# Swapping residues in a minibinder against an LTD domain-containing protein

The target is an LTD domain-containing protein from Clostridium, and the sequence used may be just one domain of it.

Target: MSTNVKIAFINNNIKERNGELHLNDEWIRIENVSNRRINMFGWELWHWKPSKQYSLIYRFPKRIDNLFWTLDPGEIIILFTGYGSNKFIEETSDHKSEFHFYCGKNSFIWNNAGDIACLFDTESMTSTLAVP

Starting binder: MKPPLDAEYVVRLMEESADDPEKVERVAREVSEKYGVNFKINYAPPGTLLGYYRNADGELVMVGAVPPEHYKNR

Backbone model:
């Protein structure tokens, strides 16, 4: 299995704020761990349940704000469960450059331990991470 | 004319090969040839095999999985 781009972390320990749960407090971090620029157009993130079928969660776009994008070496993606506008956030002293994408779901995705997040390029599964 | 994919048979082949990655690759090739698909098998933590292919419409078809307790506990 290739290790060029990996699912690095699943943030699923969601706490209520003002008596409500917020979908965008759930997210997955994906990282380019290679020394190559990666074009992720058409890559897909899937959710696998041991007793159920795969579910497509997110397909990466060709453009952000009508500009082509790539994941350069060391850059990260934060993929939020809820709604929002895709954006690129430039590197600061506190973090590397990162992209924000949004699944557009109306419910939490990563809330059952033992489920698997599966990242596919356009041909095969390239990274997996078990839901904690 | 290729037969429709028999998921139970394929999962059994995956299970029988699961402790040997070279055999797993052979199963993927043999299933692909038998059914006329590009069948792939990956290990996922904590050792679950996941078998899948993309159909003619480009959709992912999950054929089945072999959890580690089915091959590591003997």
């Amino acid at each position: 299995m290739s290790t060029n781009v990996k699912i690095a972390f699943i943030n699923n320990n969601i706490k209520e704020r003002n008596g409500e749960l917020h979908l965008n407090d759930e997210w997955i971090r994906i990282e380019n761990v290679s020394n190559r620029r990666i074009n992720m157009f058409g890559w897909e993130l899937w959710h696998w349940k041991p007793s159920k079928q795969y579910s497509l969660i997110y397909r990466f776009p060709k453009r952000i704000d009508n500009l082509f994008w790539t994941l350069d070496p060391g850059e990260i993606i934060i993929l939020f469960t809820g709604y929002g506008s895709n954006k690129f956030i430039e590197e600061t002293s506190d973090h590397k450059s990162e992209f924000h994408f949004y699944c557009g779901k109306n419910s939490f995705i990563w809330n059952n331990a033992g489920d698997i997040a599966c990242l596919f390029d356009t041909e095969s599964m390239t990274s997996t991470l078990a839901v904690p | 004319m290729k037969p429709p994919l028999d998921a139970e048979y394929v999962v059994r082949l995956m299970e029988e090969s699961a402790d040997d990655p070279e055999k797993v690759e052979r199963v993927a090739r043999e299933v692909s040839e038998k059914y006329g698909v590009n069948f792939k098998i990956n290990y996922a933590p904590p050792g679950t095999l996941l078998g899948y292919y993309r159909n003619a419409d480009g959709e992912l078809v999950m054929v089945g999985a072999v959890p580690p307790e089915h091959y590591k506990n003997r």

Everything below, structures and effects alike, is what a structure prediction model expects, not a measurement, and real binding may differ.

## Y to P at position 52, L to S at position 60, A to V at position 65

The incumbent here is the starting design. Its Y52, on strand 2, packs against the target's F120, S124 and M125 and hydrogen-bonds to the backbone of M125. L60 and A65 are both on strand 3: L60 rests on the target's W46 and F120, A65 on its W48.

The triple variant is predicted to lose a great deal of affinity, so the incumbent stays. The model settles on no clear pose, so there are no new contacts to read. A likely factor is that P52 has neither the aromatic ring nor the hydroxyl of tyrosine, while S60 is small and polar where leucine was greasy. The three swaps can't be separated here.

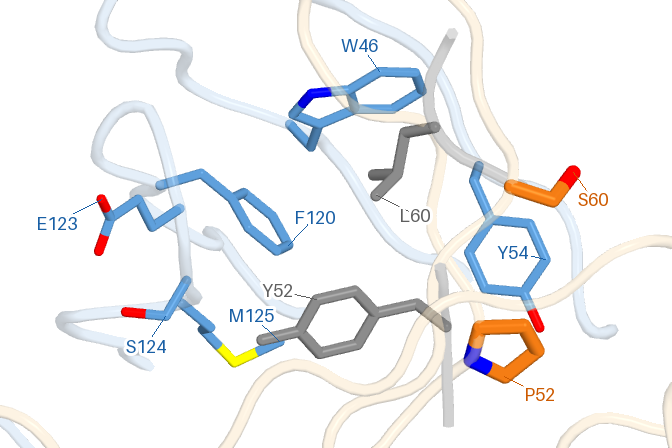
Y to P at position 52 and L to S at position 60, with the old side chains in gray, the new ones in orange and target residues including W46, F120, S124 and M125 in blue. Each close-up shows one of several predicted models, with close polar atoms joined by dashes; only those that persist from model to model count as bonds in the text.

## R to E at position 54

R54 sits on strand 2 of the binder and forms a salt bridge with the target's E44.

With E54 in the chain, the binder is predicted to bind the target far less readily, and the swap is dropped. The predicted pose is too uncertain to say what E54 touches. The probable reason is charge: a glutamate facing the target's E44 replaces an attraction with a repulsion.

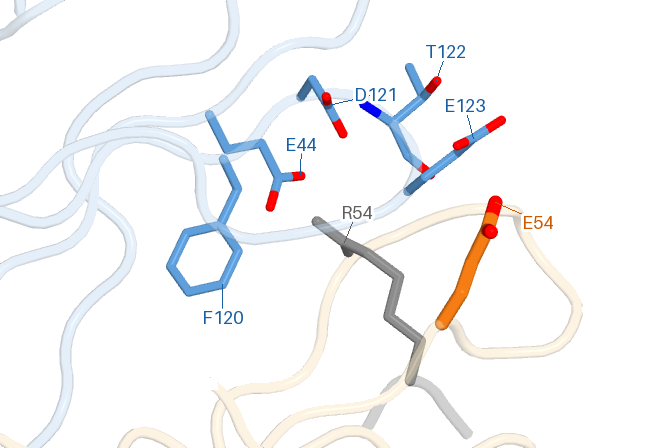
R to E at position 54, shown with the target's E44, F120, D121, T122 and E123.

## N to L at position 42, L to M at position 50

N42, on strand 1, packs on the target's M125. L50, on strand 2, touches the same methionine and also W48.

With both swaps applied, binding to the target is presumably reduced, and the incumbent stands. No trustworthy pose comes out, so the new contacts are unknown. Both new side chains are hydrophobic, like much of what they face, so simple polarity doesn't explain the loss, and the pair doesn't show which swap matters more.

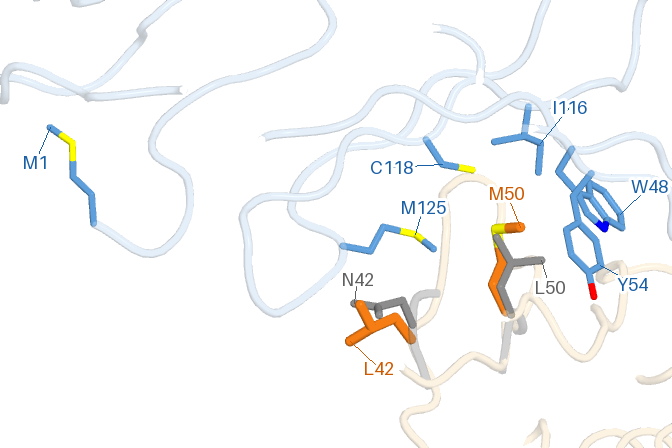
N to L at position 42 and L to M at position 50, near target residues including W48, I116 and M125.

## R to W at position 54, L to G at position 60

This variant changes two binder residues already met: R54, with its salt bridge to the target's E44, and L60, which packs on W46 and F120.

As a result of this pair, affinity toward the target is, by prediction, largely lost. Neither swap is kept. The model can't place the variant with confidence. Tryptophan has no charge to offer E44, and glycine has no side chain to set against W46 and F120, so both changes plausibly contribute.

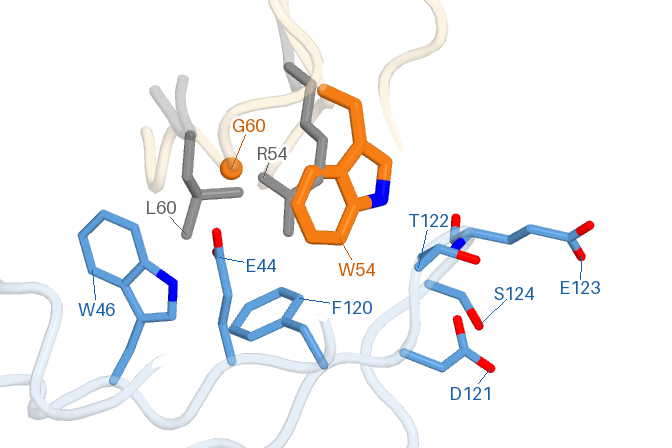
R to W at position 54 and L to G at position 60, with the target's E44, W46, F120 and neighboring loop residues.

## L to G at position 60

Here the glycine swap is made alone, again replacing the strand 3 leucine that covers the target's W46 and F120.

With G60 in place, binding is predicted to be weaker than for the incumbent, which therefore remains. The loss is plain, though smaller than when R to W at position 54 came along too. The contacts around G60 can't be read reliably, but the absence of a hydrophobic side chain beside two aromatic residues is a reasonable explanation.

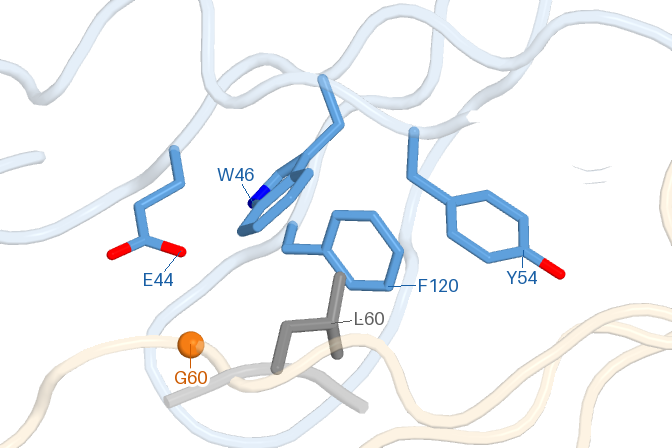
L to G at position 60, shown with the target's E44, W46, Y54 and F120.

## N to D at position 42, E to T at position 59

N42 packs on the target's M125 from strand 1. E59, on strand 3, has no steady contact with the target.

The double variant is predicted to lose much of its affinity, and the incumbent is unchanged. Its pose is unclear. D42 brings a negative charge toward a greasy methionine, which may be unfavorable, but E59 changes too and the blame can't be assigned.

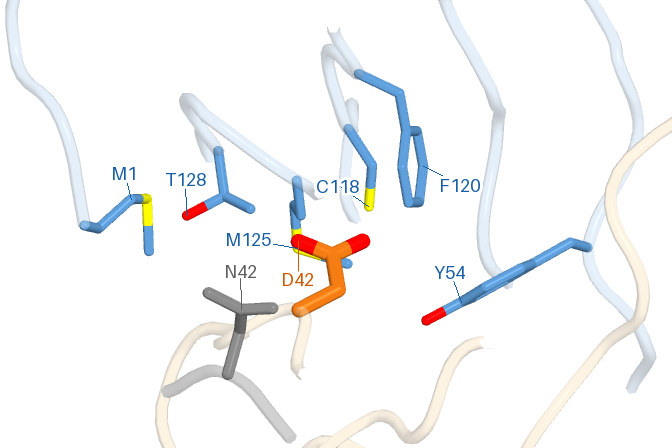
N to D at position 42, with the variant laid onto the earlier design's pose, near target residues including M1, M125 and T128.

## K to R at position 40, R to Q at position 54, L to G at position 60

K40, on strand 1, hydrogen-bonds to the backbone of the target's E123 and packs on S124. R54 still holds E44 through its salt bridge, and L60 still covers W46 and F120.

Carrying all three swaps, the binder is expected to bind the target far less readily, so none is adopted. Again there is no dependable pose. R40 keeps the positive charge, whereas Q54 gives up the one that pairs with E44 and G60 gives up its hydrophobic side chain. Those last two are the likelier problems, though the variant doesn't prove it.

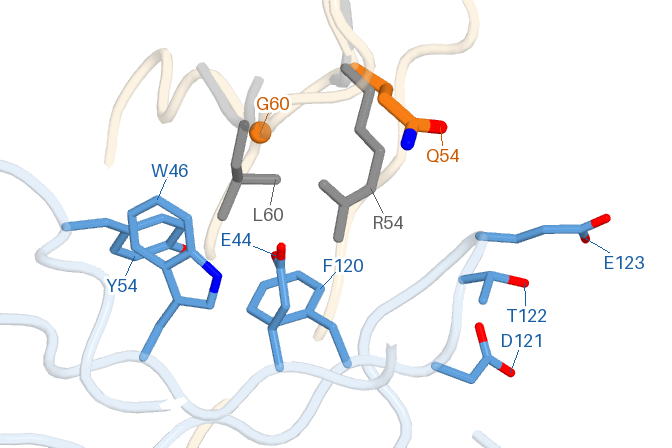
R to Q at position 54 and L to G at position 60, with the variant laid onto the earlier design's pose, near the target's E44, W46 and F120.

## L to V at position 50, Y to M at position 52, R to E at position 54

All three residues lie on strand 2. L50 packs on the target's W48 and M125, Y52 on F120, S124 and M125 with a hydrogen bond to the M125 backbone, and R54 pairs with E44.

With these swaps applied, binding to the target is presumably much reduced, and the incumbent holds. The model offers no firm pose. The charge reversal at position 54 is enough to suspect, since it is also predicted to be very costly alone. What V50 and M52 add is unclear.

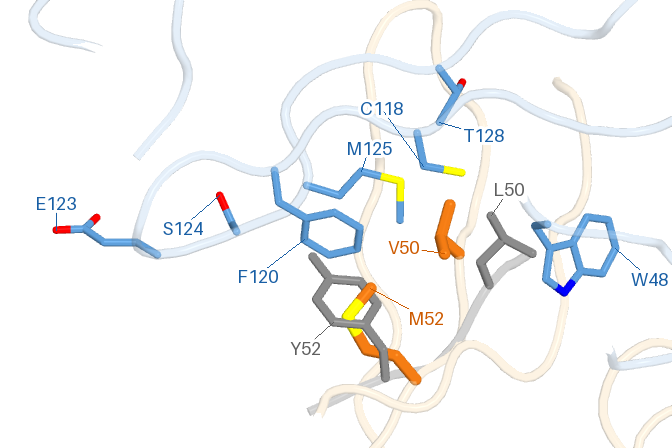
L to V at position 50 and Y to M at position 52, near target residues including W48, F120, S124 and M125.

## N to V at position 42

This variant changes only N42, the strand 1 residue resting on the target's M125.

As a result, affinity toward the target is predicted to be neither gained nor lost. The incumbent keeps its asparagine. V42 still packs on M125, and the binder's T48 picks up a contact with I116. Asparagine's polar group seems not to be essential here, as a small hydrophobic side chain serves about equally well against methionine.

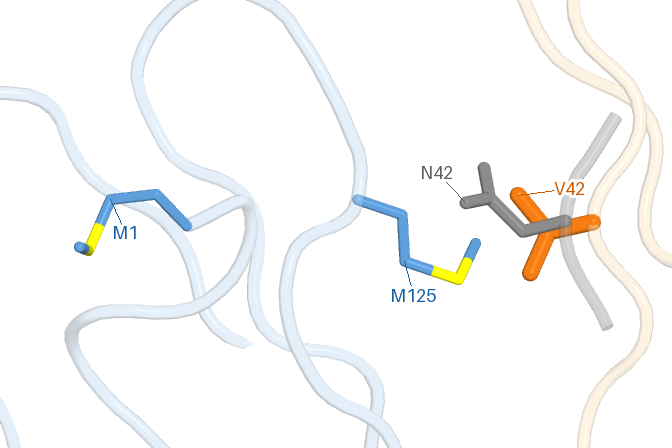
N to V at position 42, shown with the target's M1 and M125.

## Y to V at position 43, L to I at position 60, M to E at position 62

Y43, on strand 1, makes no steady target contact. On strand 3, L60 packs on W46 and F120, while M62 packs on the target's W48 and Y54.

With this trio in place, binding is predicted to be weaker than for the incumbent, and all three swaps are set aside. The new contacts can't be read with confidence. I60 stays hydrophobic, so the charged E62 facing two aromatic residues looks like the more natural suspect, but that is only an inference.

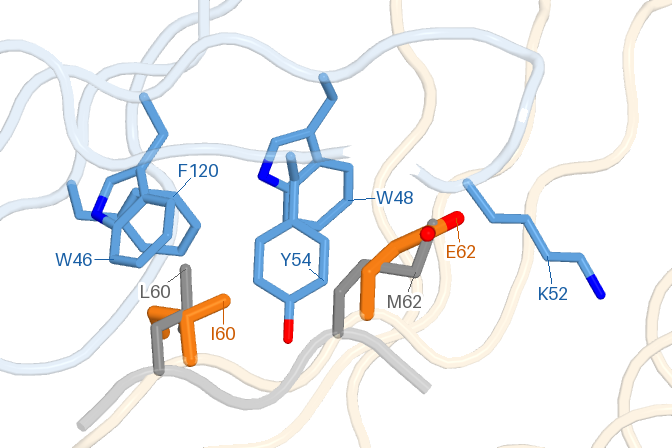
L to I at position 60 and M to E at position 62, near the target's W46, W48, K52, Y54 and F120.

## P to F at position 45

P45 is in a loop of the binder and makes only glancing contact with the target's I116, T128 and A130.

The F45 variant is predicted to keep its affinity, without displacing the incumbent. F45 packs on A130, and its backbone hydrogen-bonds to T128, but the binder's M62 lets go of W48. The gain and the loss may simply offset each other.

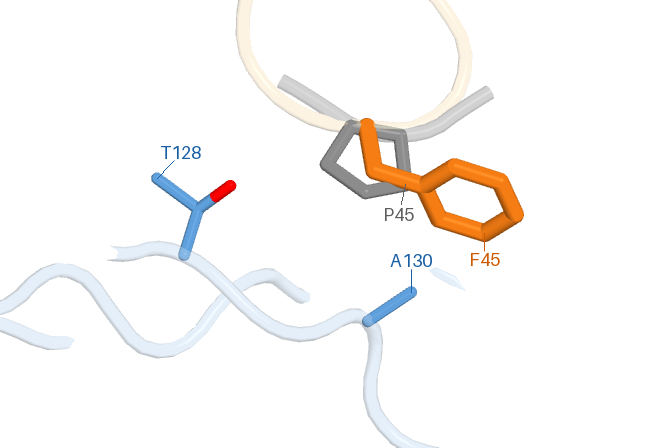
P to F at position 45, shown with the target's T128 and A130.

## V to Q at position 11, A to G at position 44

V11 is on helix 1 and has no steady target contact. A44, on strand 1, packs on the target's I116 and T128.

Carrying both swaps, the binder is predicted to bind the target more readily. Both are carried forward, giving a new incumbent. Q11 still touches nothing steadily and G44 only grazes I116 and T128, but the neighboring P45 now packs on I116, T128 and L129. Against that, R54 loses its salt bridge with E44 and M62 its contact with W48. The smaller G44 may let P45 settle closer, though the contacts don't fully explain the gain.

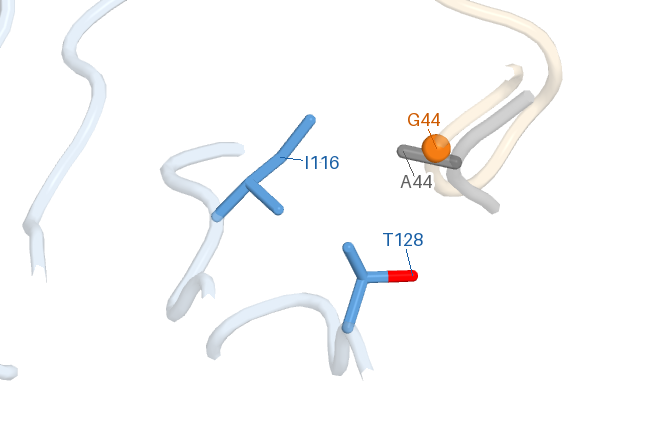
A to G at position 44, shown with the target's I116 and T128.

## P to R at position 45

In the new incumbent, P45 packs on the target's I116, T128, L129 and A130.

With R45 applied, binding to the target is presumably enhanced by a large margin, and the swap is kept. Yet R45 itself has no steady target contact. The pose shifts: Q11 now hydrogen-bonds to the target's K52, and K40 to S124 and the backbone of E123. T48 loses W48, L50 loses Y54, and R54 loses a hydrogen bond to the D121 backbone. The benefit seems to come indirectly, through the new pose, and the contacts alone don't account for its size.

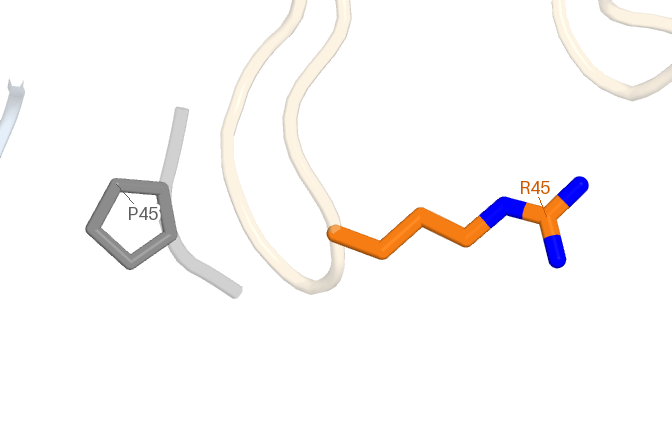
P to R at position 45, with the old binder laid onto the new pose; no target residue is close enough to be drawn.

## N to G at position 42, L to F at position 60

N42 still packs on the target's M125, and L60 on W46 and F120.

As a result of this pair, affinity toward the target is predicted to be largely lost, and the incumbent remains. G42 hardly reaches M125, whereas F60 touches more than leucine did: E44, W46, F120 and E123. The pose shifts, however. New hydrogen bonds form from the Y43 backbone to T128 and from R54 to the T122 backbone, and T48 regains W48, but Q11 loses K52, K40 loses S124 and R54 loses its salt bridge with E44. The bulk of F60 may force a costly rearrangement.

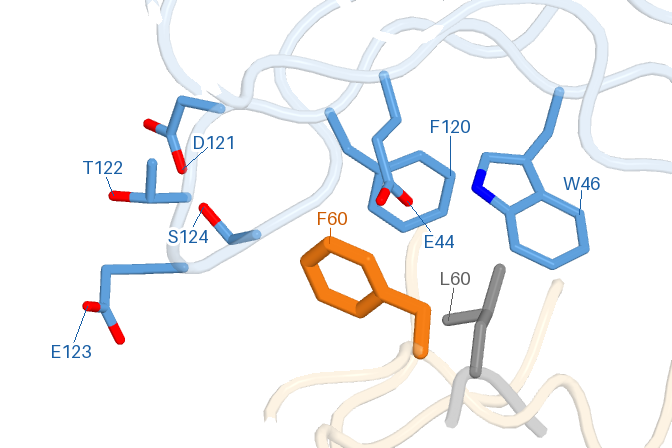
L to F at position 60, near target residues including E44, W46, F120 and E123.

## N to R at position 42, R to Q at position 54

The residues replaced are N42, against the target's M125, and R54, in its salt bridge with E44.

With both swaps in place, binding is predicted to be much weaker than for the incumbent, which stays. No clear pose emerges. Q54 is uncharged and can't form a salt bridge with E44, a likely part of the loss; the share due to R42 is unknown.

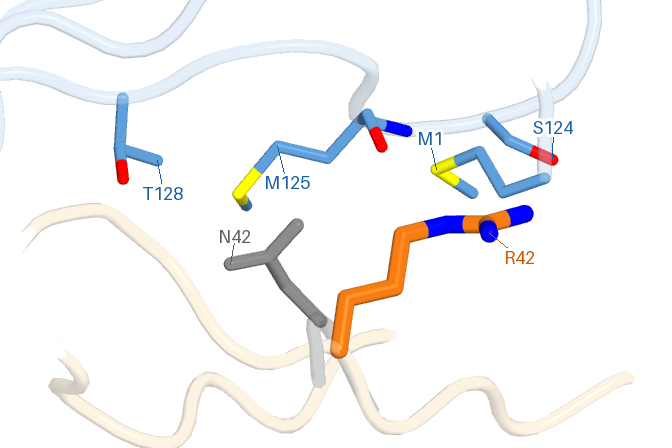
N to R at position 42, with the variant laid onto the earlier design's pose, near the target's M1, S124, M125 and T128.

## Y to W at position 52, V to I at position 61, M to R at position 62

Y52 packs on the target's F120, S124 and M125 and hydrogen-bonds to the M125 backbone. V61, on strand 3, only brushes Y54. Next to it, M62 packs on W48 and Y54, and its backbone hydrogen-bonds to Y54.

This variant is predicted to lose affinity heavily, and nothing is carried forward. Its contacts can't be assigned. W52 remains aromatic but is bulkier, and R62 puts a charge where methionine offered a hydrophobic surface. Either could hurt, and the variant doesn't tell them apart.

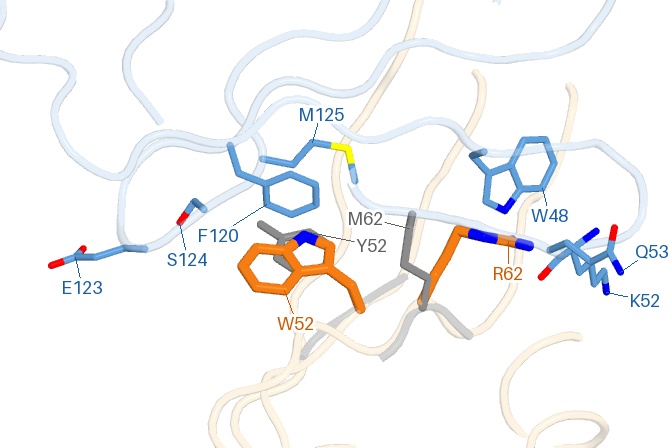
Y to W at position 52 and M to R at position 62, with the variant laid onto the earlier design's pose, near target residues including W48, F120 and M125.

## Q to I at position 11

Q11, on helix 1, hydrogen-bonds to the target's K52 in the incumbent.

With I11 in the chain, the binder is predicted to bind the target far less readily, so Q11 stays. The model gives no reliable pose. Isoleucine's side chain can't hydrogen-bond, so losing the link to K52 is the simplest explanation.

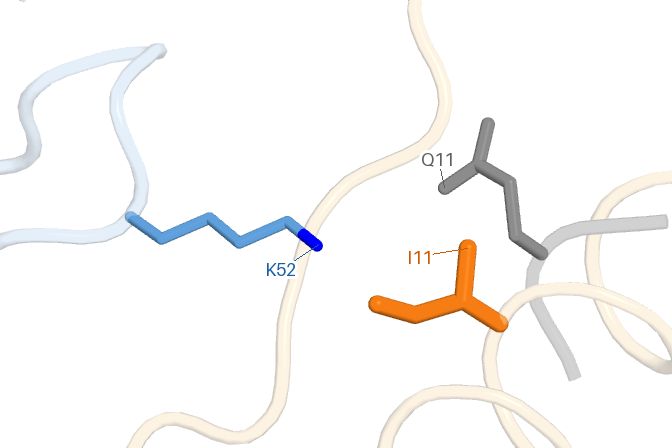
Q to I at position 11, shown with the target's K52.

## N to D at position 42, G to A at position 44, R to D at position 45

In the incumbent, N42 packs on M125, while G44 and R45 make no steady target contact.

With all three swaps applied, binding to the target is presumably enhanced, and all three are carried forward. D42 only skims M1 and M125. A44 again packs on I116 and T128. D45 packs on T128, L129 and A130, with hydrogen bonds from its backbone to T128 and from its side chain to the A130 backbone. T48 regains W48, while K40 gives up the E123 backbone. The small polar D45 probably suits this edge, but the credit belongs to the set.

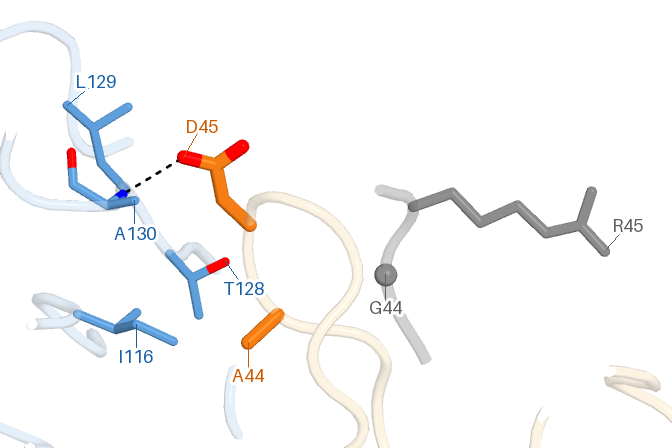
G to A at position 44 and R to D at position 45, with the old binder laid onto the new pose, near the target's I116, T128, L129 and A130.

## R to E at position 54, on the current incumbent

The charge reversal from earlier is made again on a changed background, where R54 still pairs with the target's E44.

As a result, affinity toward the target is again predicted to be largely lost, and R54 stays. The pose is uncertain, but like charges facing each other remain the likely reason.

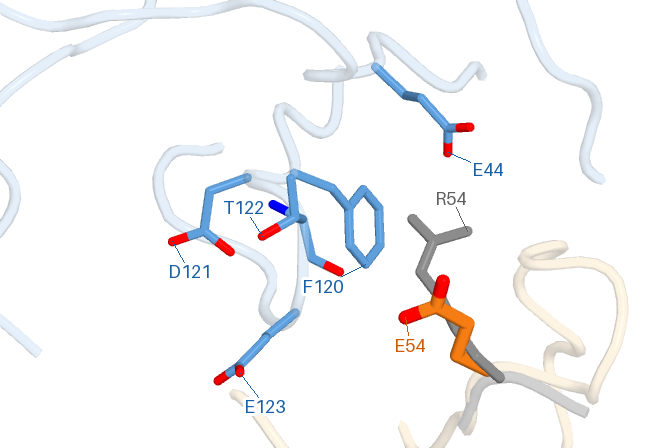
R to E at position 54, with the variant laid onto the earlier design's pose, near the target's E44, F120, D121, T122 and E123.

## The best design

The overall best is the variant with D42, A44 and D45, which also keeps Q11. Compared with the starting design, it carries V to Q at position 11, N to D at position 42 and P to D at position 45. It is predicted to bind far better than the start.

Final binder: MKPPLDAEYVQRLMEESADDPEKVERVAREVSEKYGVNFKIDYADPGTLLGYYRNADGELVMVGAVPPEHYKNR

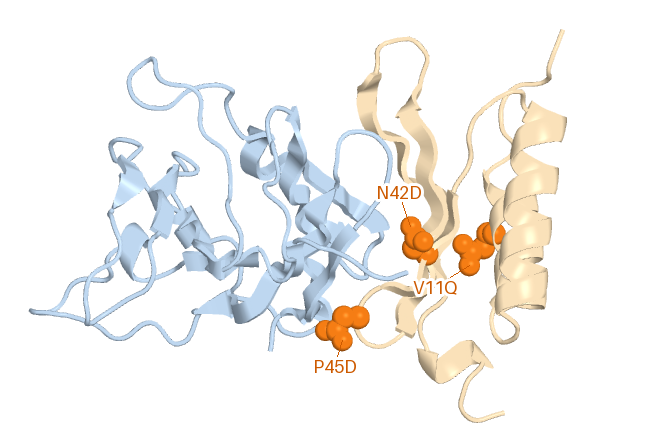
The whole final complex, with the target in pale blue, the binder in pale orange and the side chains that differ from the start as orange spheres.

## What this target wants from a binder

The predictions favor a positive charge at position 54 above all. Arginine there pairs with the target's E44; glutamate fails badly alone on two backgrounds, and every variant carrying tryptophan or glutamine loses too. Still, one improved variant lacks the salt bridge in its pose, so the contact isn't an absolute requirement.

They also favor a hydrophobic side chain at position 60, against W46 and F120. Leucine is the best tried: glycine loses alone, and serine, isoleucine and phenylalanine lose in company. Around it, L50, Y52, M62 and A65 complete the surface over W48, Y54, F120 and M125. Every variant that changes one of them loses, always alongside other swaps, so keeping them is sensible but not proven residue by residue. Charged side chains at position 62 look especially doubtful.

At the other edge, position 45 is tolerant and rewarding. Phenylalanine is neutral, arginine helps greatly without touching the target, and aspartate, in a winning set, hydrogen-bonds to T128 and A130. A small residue at position 44 goes with both: glycine and alanine each appear in improved variants. Position 42 depends on its surroundings, since valine is neutral and aspartate appears in both a losing and a winning set. Glutamine at position 11 is worth keeping once in place, although its bond to K52 isn't among the final design's steady contacts. K40, which reaches S124, is best left alone until arginine is tried there by itself.

The predictions advise against reversing the charge facing E44, stripping the hydrophobic side chain from position 60, and judging a swap by its own contacts alone, because R45 shows that a helpful change can act through the pose.